A minibinder against a protein-tyrosine phosphatase from Tindallia

The binder covers a patch of the Tindallia protein-tyrosine phosphatase where several loops meet neighboring helices, presenting a mix of charged, polar and hydrophobic side chains. All structures here are predictions, and each effect on binding is judged from those models rather than measured.

Target sequence: MKQVLFVCTGNTCRSPMAEALTKEHLQKNPGLKEGWNVKSAGIFAADQERATYQSIKVMDERGVDLLGHKSQRLNSQLIEESDLVLAMTRNHKESVLLTEPRAEGKVFTLREYVQGEQEDIQDPFGQNEDVYRNTARELERLIRQLVKKWEEEMEE

Starting binder sequence: SRRELERRRRQMRRDLRRLSEIAEAGDEQGLRADAHFMIEGGLAVEQAILTAFEDRLKREIQERKAQ

Modelled complex:
Amino acid sequence: MKQVLFVCTGNTCRSPMAEALTKEHLQKNPGLKEGWNVKSAGIFAADQERATYQSIKVMDERGVDLLGHKSQRLNSQLIEESDLVLAMTRNHKESVLLTEPRAEGKVFTLREYVQGEQEDIQDPFGQNEDVYRNTARELERLIRQLVKKWEEEMEE
Amino acid sequence: SRRELERRRRQMRRDLRRLSEIAEAGDEQGLRADAHFMIEGGLAVEQAILTAFEDRLKREIQERKAQ
């Protein structure tokens, strides 16, 4: 079983949404769902906080339950345990590598990993629900591509 | 590279020192918000250094409340 770790700043917005979307898409793929453990963490997270109200709401609109999310602080053990680390931004990627330099070969931004692009996934924190909704839409597009990439790797 | 990583660690220590100068006694939530925005603004952080810094500031805030 492989583990993927999504990373953002607070682990209450972007990375919880990415985690939940990935779990949802894996459930729909019988060949993959037993192959991946999915987690998320934050560079500067408090432990055991729920996702923001806006994140919960926009994910609920998509039929994805985020109420059970509990935030956690990024640490070397989480990085070491993970086979793949997917950061929301280039700066988050650098923070992962400062924390655990030996992880260099398994750390990417999510967009880089699935699209080969360098744009960051912007922080919706402190903004209105429409910004969160746009972020969720962008993340779902990227997660669909991630799971498709894993399907293709498995079929080889 | 290792040299670039060490340069970033020195910059991180400077930025965290600046953050502690901004943080007011008794305002942990303000500290968290400021750190959040600094990280989103480009401050790369190493967890061991960040944790030690956060622990020190919490102790300083608590000591001021006890006076």

The binder has 67 residues in three helices. Each mutant is made from the incumbent, the best design so far, and compared with it. Replacements are always in the binder.

1. What does A33D do at a helix 2 position that has no steady contact with the target? The mutant underperforms in silico by a wide margin, and no reliable pose emerges. Lost contacts cannot explain this. Aspartate favors helices much less than alanine does, so it may disturb the binder itself.

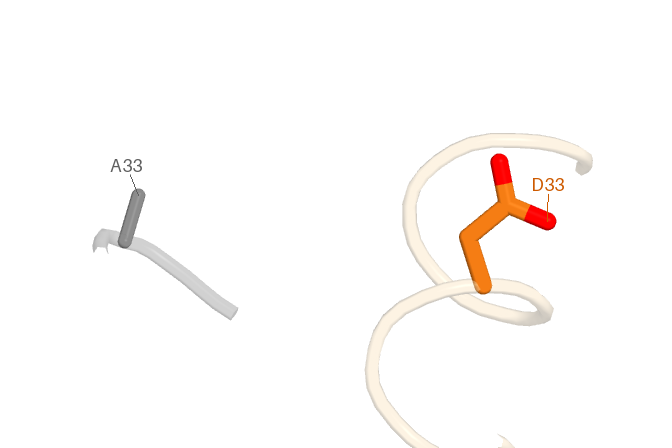
A33D on the earlier design's pose, with no target residue near enough to draw; close-ups show old side chains in gray, new ones in orange and target residues in blue. Each close-up shows one of several predicted models, with close polar atoms joined by dashes; the text counts only contacts that most of the models share.

2. Binder H36, in helix 2, rests against target T9 and F125 and hydrogen-bonds to target D123. How does H36I fare? It is computed to be strongly unfavorable, leaving the binder's placement uncertain. Isoleucine has neither a flat ring nor a hydrogen-bonding side chain, and this partly polar site probably calls for one or both.

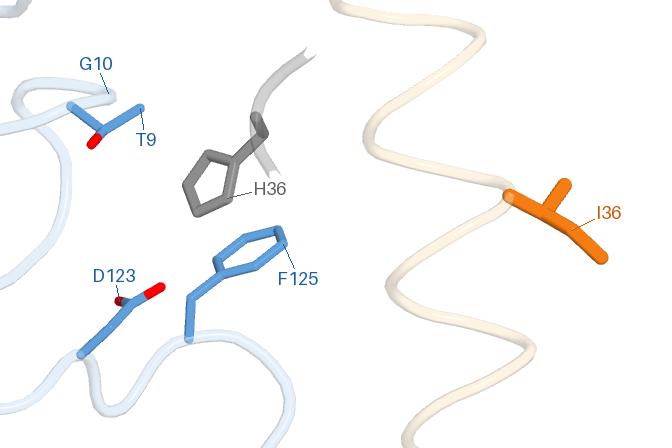
H36I on the earlier design's pose, with target T9, G10, D123 and F125.

3. Binder E40, also in helix 2, forms a salt bridge with target R14 and hydrogen bonds with target T9 and H92, while lying against the like-charged target D123. What follows from E40H? The mutant underperforms badly in silico and has no dependable pose. Histidine removes the like-charge pairing, but it also gives up the salt bridge, which appears to matter more.

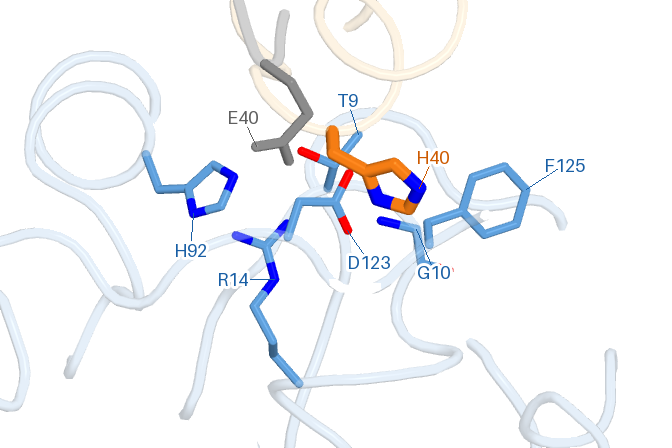
E40H on the earlier design's pose, with target T9, G10, R14, H92, D123 and F125.

4. What about E40Q, which puts an amide of nearly the same shape among target T9, R14, H92 and D123? This too is computed to be highly unfavorable, with no settled binding arrangement. Since glutamine keeps the length and can still hydrogen-bond, the negative charge facing target R14 is probably what counts.

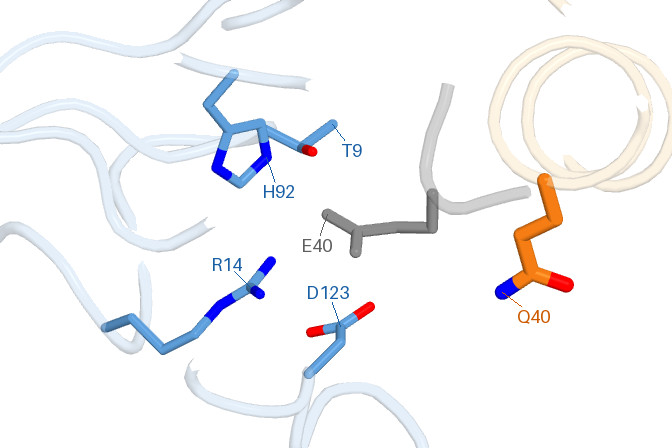
E40Q on the earlier design's pose, with target T9, R14, H92 and D123.

5. Binder Q47, in helix 3, hydrogen-bonds to the backbone of target I43, lies against target R73, L74 and T99, and makes a backbone hydrogen bond with T99. What is the effect of Q47M? The mutant greatly outperforms the incumbent in silico and takes its place. The pose shifts, and M47 settles against target I43 and N91. Binder H36 gains contact with target F44, binder A44 with target S95, and binder G42 makes a backbone hydrogen bond with target N91. Binder R8 loses its salt bridge to target E94, while binder I39 loses contact with target T9 and its backbone hydrogen bond with target N91. A flexible, nonpolar side chain plausibly suits target I43 better than an amide, though the benefit may come from the whole rearrangement.

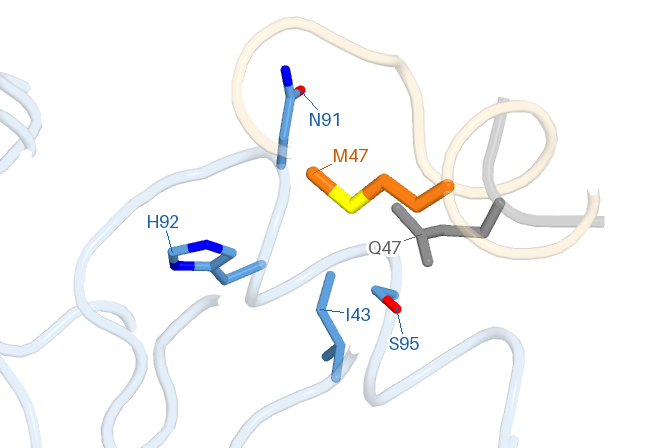
Q47M, with the old binder laid onto the new pose, beside target I43, N91, H92 and S95.

6. In the incumbent, binder E40 still pairs with target R14, binder A44 in helix 3 sits against target E94, S95 and L98, and binder D55, farther along that helix, forms a salt bridge with target R73. How does E40K/A44S/D55L compare? It underperforms severely in silico, and no trustworthy pose is found. Both acids are gone, and lysine would bring positive charge toward target R14. That fits the earlier results at position 40, but the three replacements cannot be separated.

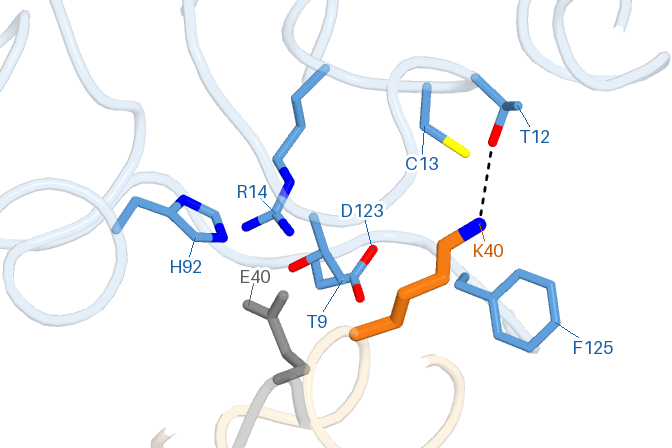
E40K with target T9, T12, C13, R14, H92, D123 and F125.

7. What happens with R32A/I39H/D55P, given that binder R32 in helix 2 pairs with target E49, binder I39 leans on target F44, and binder D55 pairs with target R73? The combination is computed to be very unfavorable, and the binder cannot be placed with confidence. Two salt-bridging side chains vanish, a hydrophobic one turns polar, and proline may kink helix 3. Any of these could contribute.

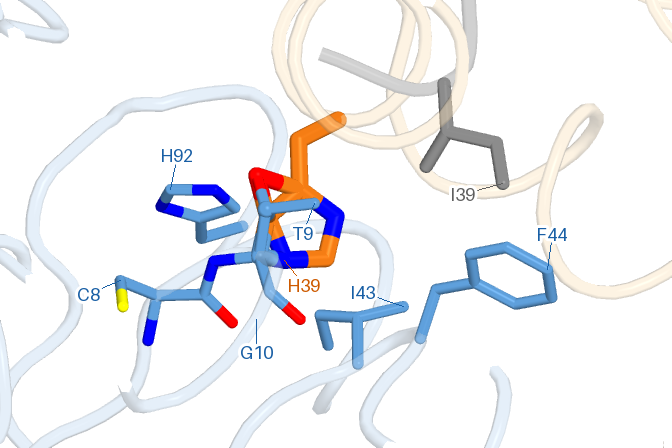
I39H with target C8, T9, G10, I43, F44 and H92.

8. Along helix 2, binder R32 pairs with target E49, binder A33 only grazes target F125, and binder F37 lies against that same ring. What comes of R32H/A33E/F37H? In silico, the mutant underperforms the incumbent by a large margin. H32 touches target F44 but makes no salt bridge, while E33 still grazes target F125 and H37 still rests on it. The missing salt bridge is one possible cause, and an acid at position 33, as in A33D, is another.

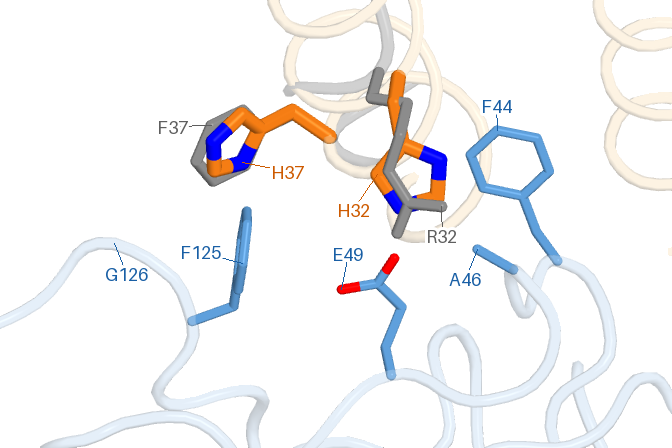
R32H and F37H with target F44, A46, E49, F125 and G126.

9. How does F37R/T51K/D55E perform, when binder F37 contacts target F125, binder T51 in helix 3 contacts target F44, and binder D55 pairs with target R73? It is computed to be markedly unfavorable. R37 hardly reaches target F125. K51 keeps the contact with target F44 and hydrogen-bonds to the backbone of target I43, E55 keeps the salt bridge, and binder E40 gains a hydrogen bond to target H92. Placing charges beside two aromatic rings may cost more than the added bonds return, although no replacement is isolated.

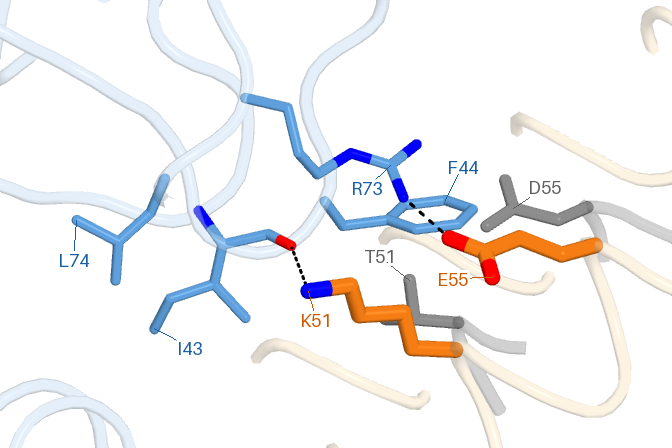
T51K and D55E with target I43, F44, R73 and L74.

10. Binder V45, near the start of helix 3, just brushes target L98. What difference does V45I make? The mutant is about level with the incumbent in silico and is not kept. Isoleucine also only brushes target L98, so its extra carbon seems to find little to do.

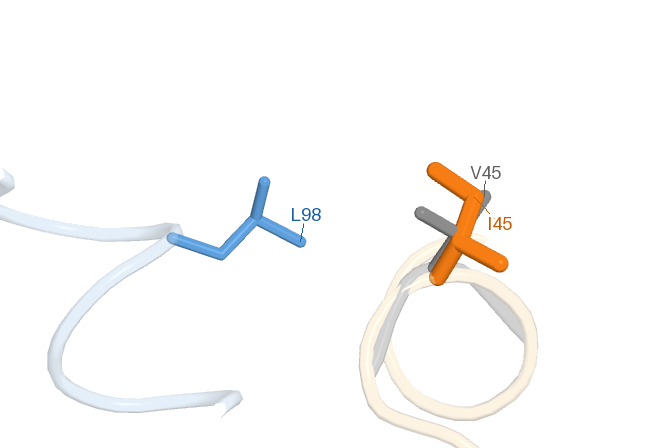
V45I with target L98.

11. What about V45I/T51V/E54H, which combines that replacement near target L98 with two at helix 3 positions that lie against target F44? This mutant outperforms the incumbent in silico, and all three replacements are carried forward. I45 remains marginal, V51 and H54 both contact target F44, and binder A44 loses contact with target L98. Because V45I alone changes little, the gain probably involves position 51, position 54 or both. Valine swaps a hydroxyl for a methyl and histidine swaps an acid for a ring, either of which could suit a phenylalanine neighbor.

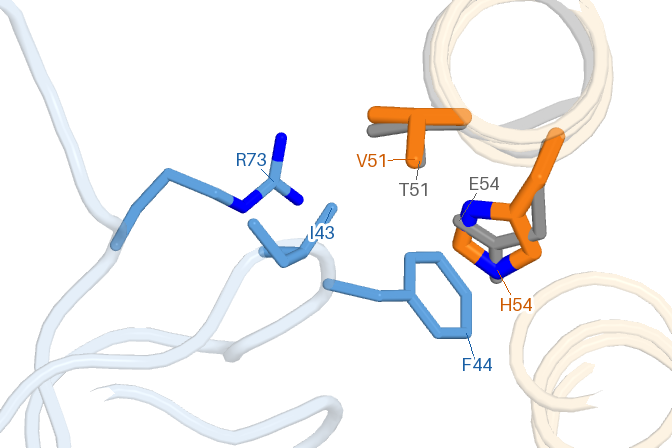
T51V and E54H with target I43, F44 and R73.

12. Binder S20 in helix 1 and R59 in helix 3 have no lasting target contacts, whereas binder F37 rests on target F125. How does S20T/F37H/R59A do? It is computed to be roughly neutral, and the incumbent stays. None of the three new residues touches the target steadily. The contact between position 37 and target F125 thus seems dispensable here, which suggests that F37H is not the main problem in mutant 8.

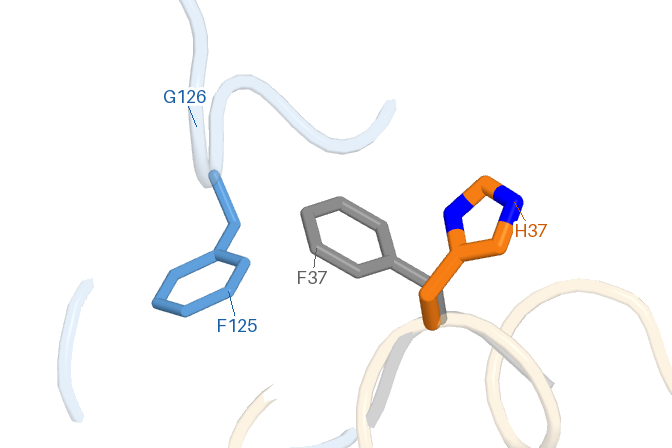
F37H with target F125 and G126.

13. Binder R32 now contacts target F44 as well as pairing with target E49, binder L43 in the loop before helix 3 skims target N91, and binder A44 sits against target E94 and S95. What results from R32V/L43D/A44M? The mutant underperforms in silico. V32 keeps the contact with target F44 but loses the salt bridge, D43 still skims target N91, and M44 touches target E94 and L98 but no longer S95. The lost charge pair or the added bulk at position 44 may be responsible, though the new loop acid cannot be excluded.

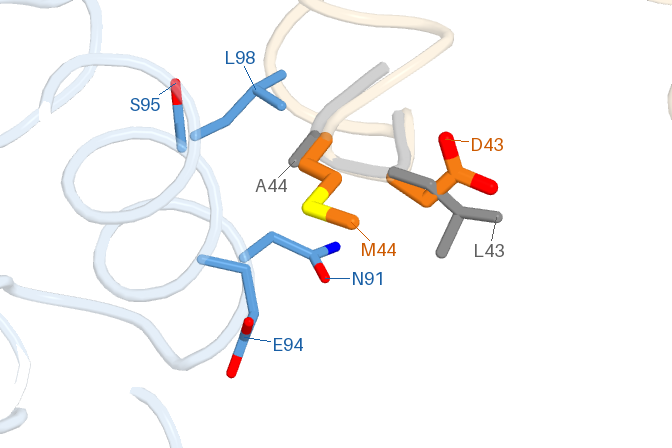
A44M and L43D with target N91, E94, S95 and L98.

14. What does D55Y do on its own, at the binder position that forms a salt bridge with target R73? It is computed to be strongly unfavorable, and no convincing pose remains. Tyrosine is bulky and uncharged, so the salt bridge probably helps hold helix 3 in place. The leucine and proline mutants are consistent with this, while mutant 9 shows that keeping the bridge is not enough by itself.

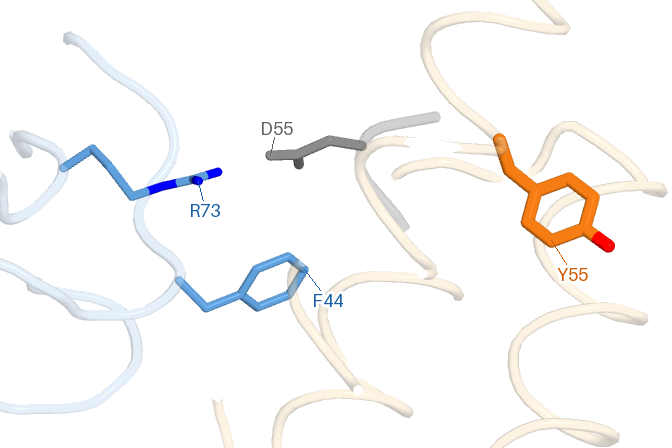
D55Y on the earlier design's pose, with target F44 and R73.

15. Binder A44 lies against target E94 and S95. How does A44G compare? Without the methyl group, the design underperforms in silico. G44 makes only glancing contacts with target N91, E94, S95 and L98, although binder M47 gains a contact with target H92. Alanine probably fills a small space against the target helix and steadies the start of helix 3 better than glycine does.

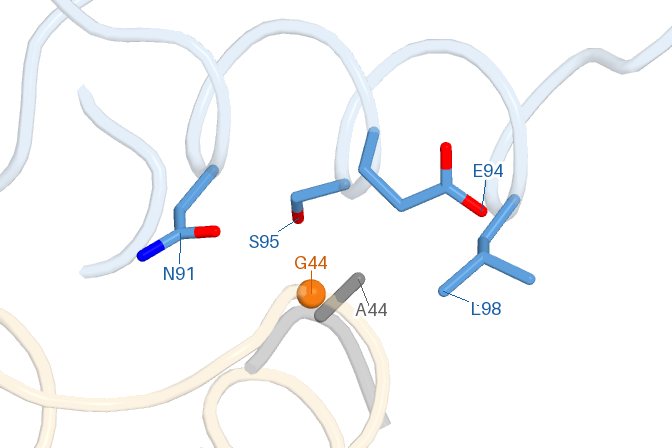
A44G with target N91, E94, S95 and L98.

16. What is the effect of R32S/L43I/A44D, where binder R32 engages target F44 and E49, binder L43 skims target N91, and binder A44 meets target E94 and S95? The mutant underperforms heavily in silico. S32 loses the salt bridge and scarcely reaches target F44. I43 now rests on target N91, and D44 makes a backbone hydrogen bond with target E94 but loses alanine's snug contacts. The losses at position 32 and an acid beside target E94 are both plausible causes.

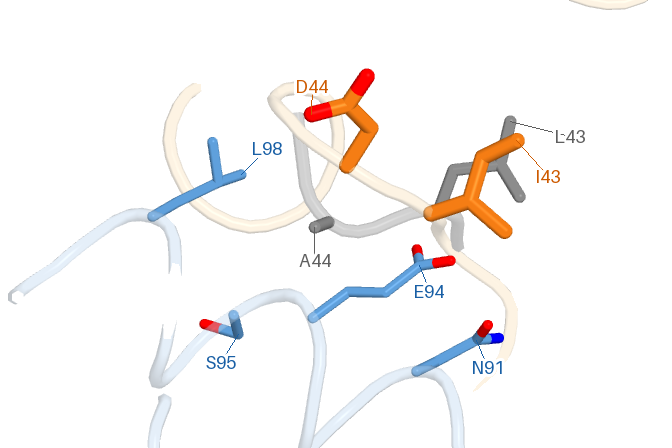
A44D and L43I with target N91, E94, S95 and L98.

17. Binder R32 contacts target F44 and E49, binder E40 engages target T9, R14 and D123, and binder L43 lightly touches target N91. How does R32N/E40Y/L43S fare? It is computed to be very unfavorable, with no reliable placement on the target. As in every other mutant at position 40, the charge facing target R14 is gone. That could suffice, but the other replacements may add to the loss.

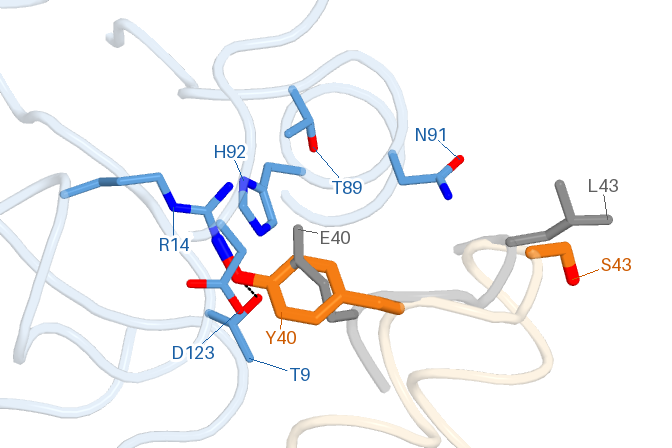
E40Y and L43S with target T9, R14, T89, N91, H92 and D123.

The best design overall is mutant 11, which carries V45I/Q47M/T51V/E54H. It far outperforms the starting binder in silico, and its interface is predicted with confidence.

Final binder sequence: SRRELERRRRQMRRDLRRLSEIAEAGDEQGLRADAHFMIEGGLAIEMAILVAFHDRLKREIQERKAQ

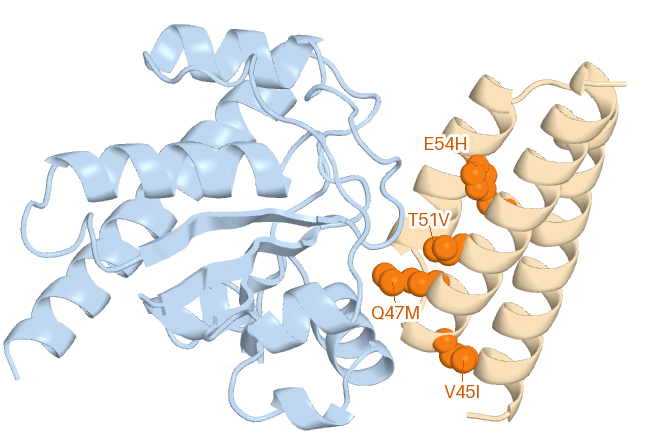
The final complex, with the target in pale blue, the binder in pale orange and the side chains that differ from the start as orange spheres.

For this target, the predictions favor a binder whose helices 2 and 3 combine a few well-placed polar residues with close packing. Single replacements support glutamate at binder position 40 facing target R14, histidine at 36 by target D123 and F125, and aspartate at 55 facing target R73. Arginine at 32, paired with target E49, also appears useful, although it is only ever replaced alongside other residues.

For packing, the models favor methionine at binder position 47 against target I43 and N91, and alanine at 44 against target E94 and S95. Target F44 is the hub, surrounded by binder R32, A35, H36, I39, V51 and H54, mostly nonpolar or ring-bearing side chains. Binder G42 adds a backbone hydrogen bond with target N91, while positions 20, 37, 45 and 59 tolerate at least some change.

The predictions argue against removing the acids at binder positions 40 and 55, isoleucine at 36, glycine at 44, and an acid at 33, even though that position hardly meets the target. With less certainty, they also disfavor bulk or negative charge at 44 and added positive charge beside target F44 and F125.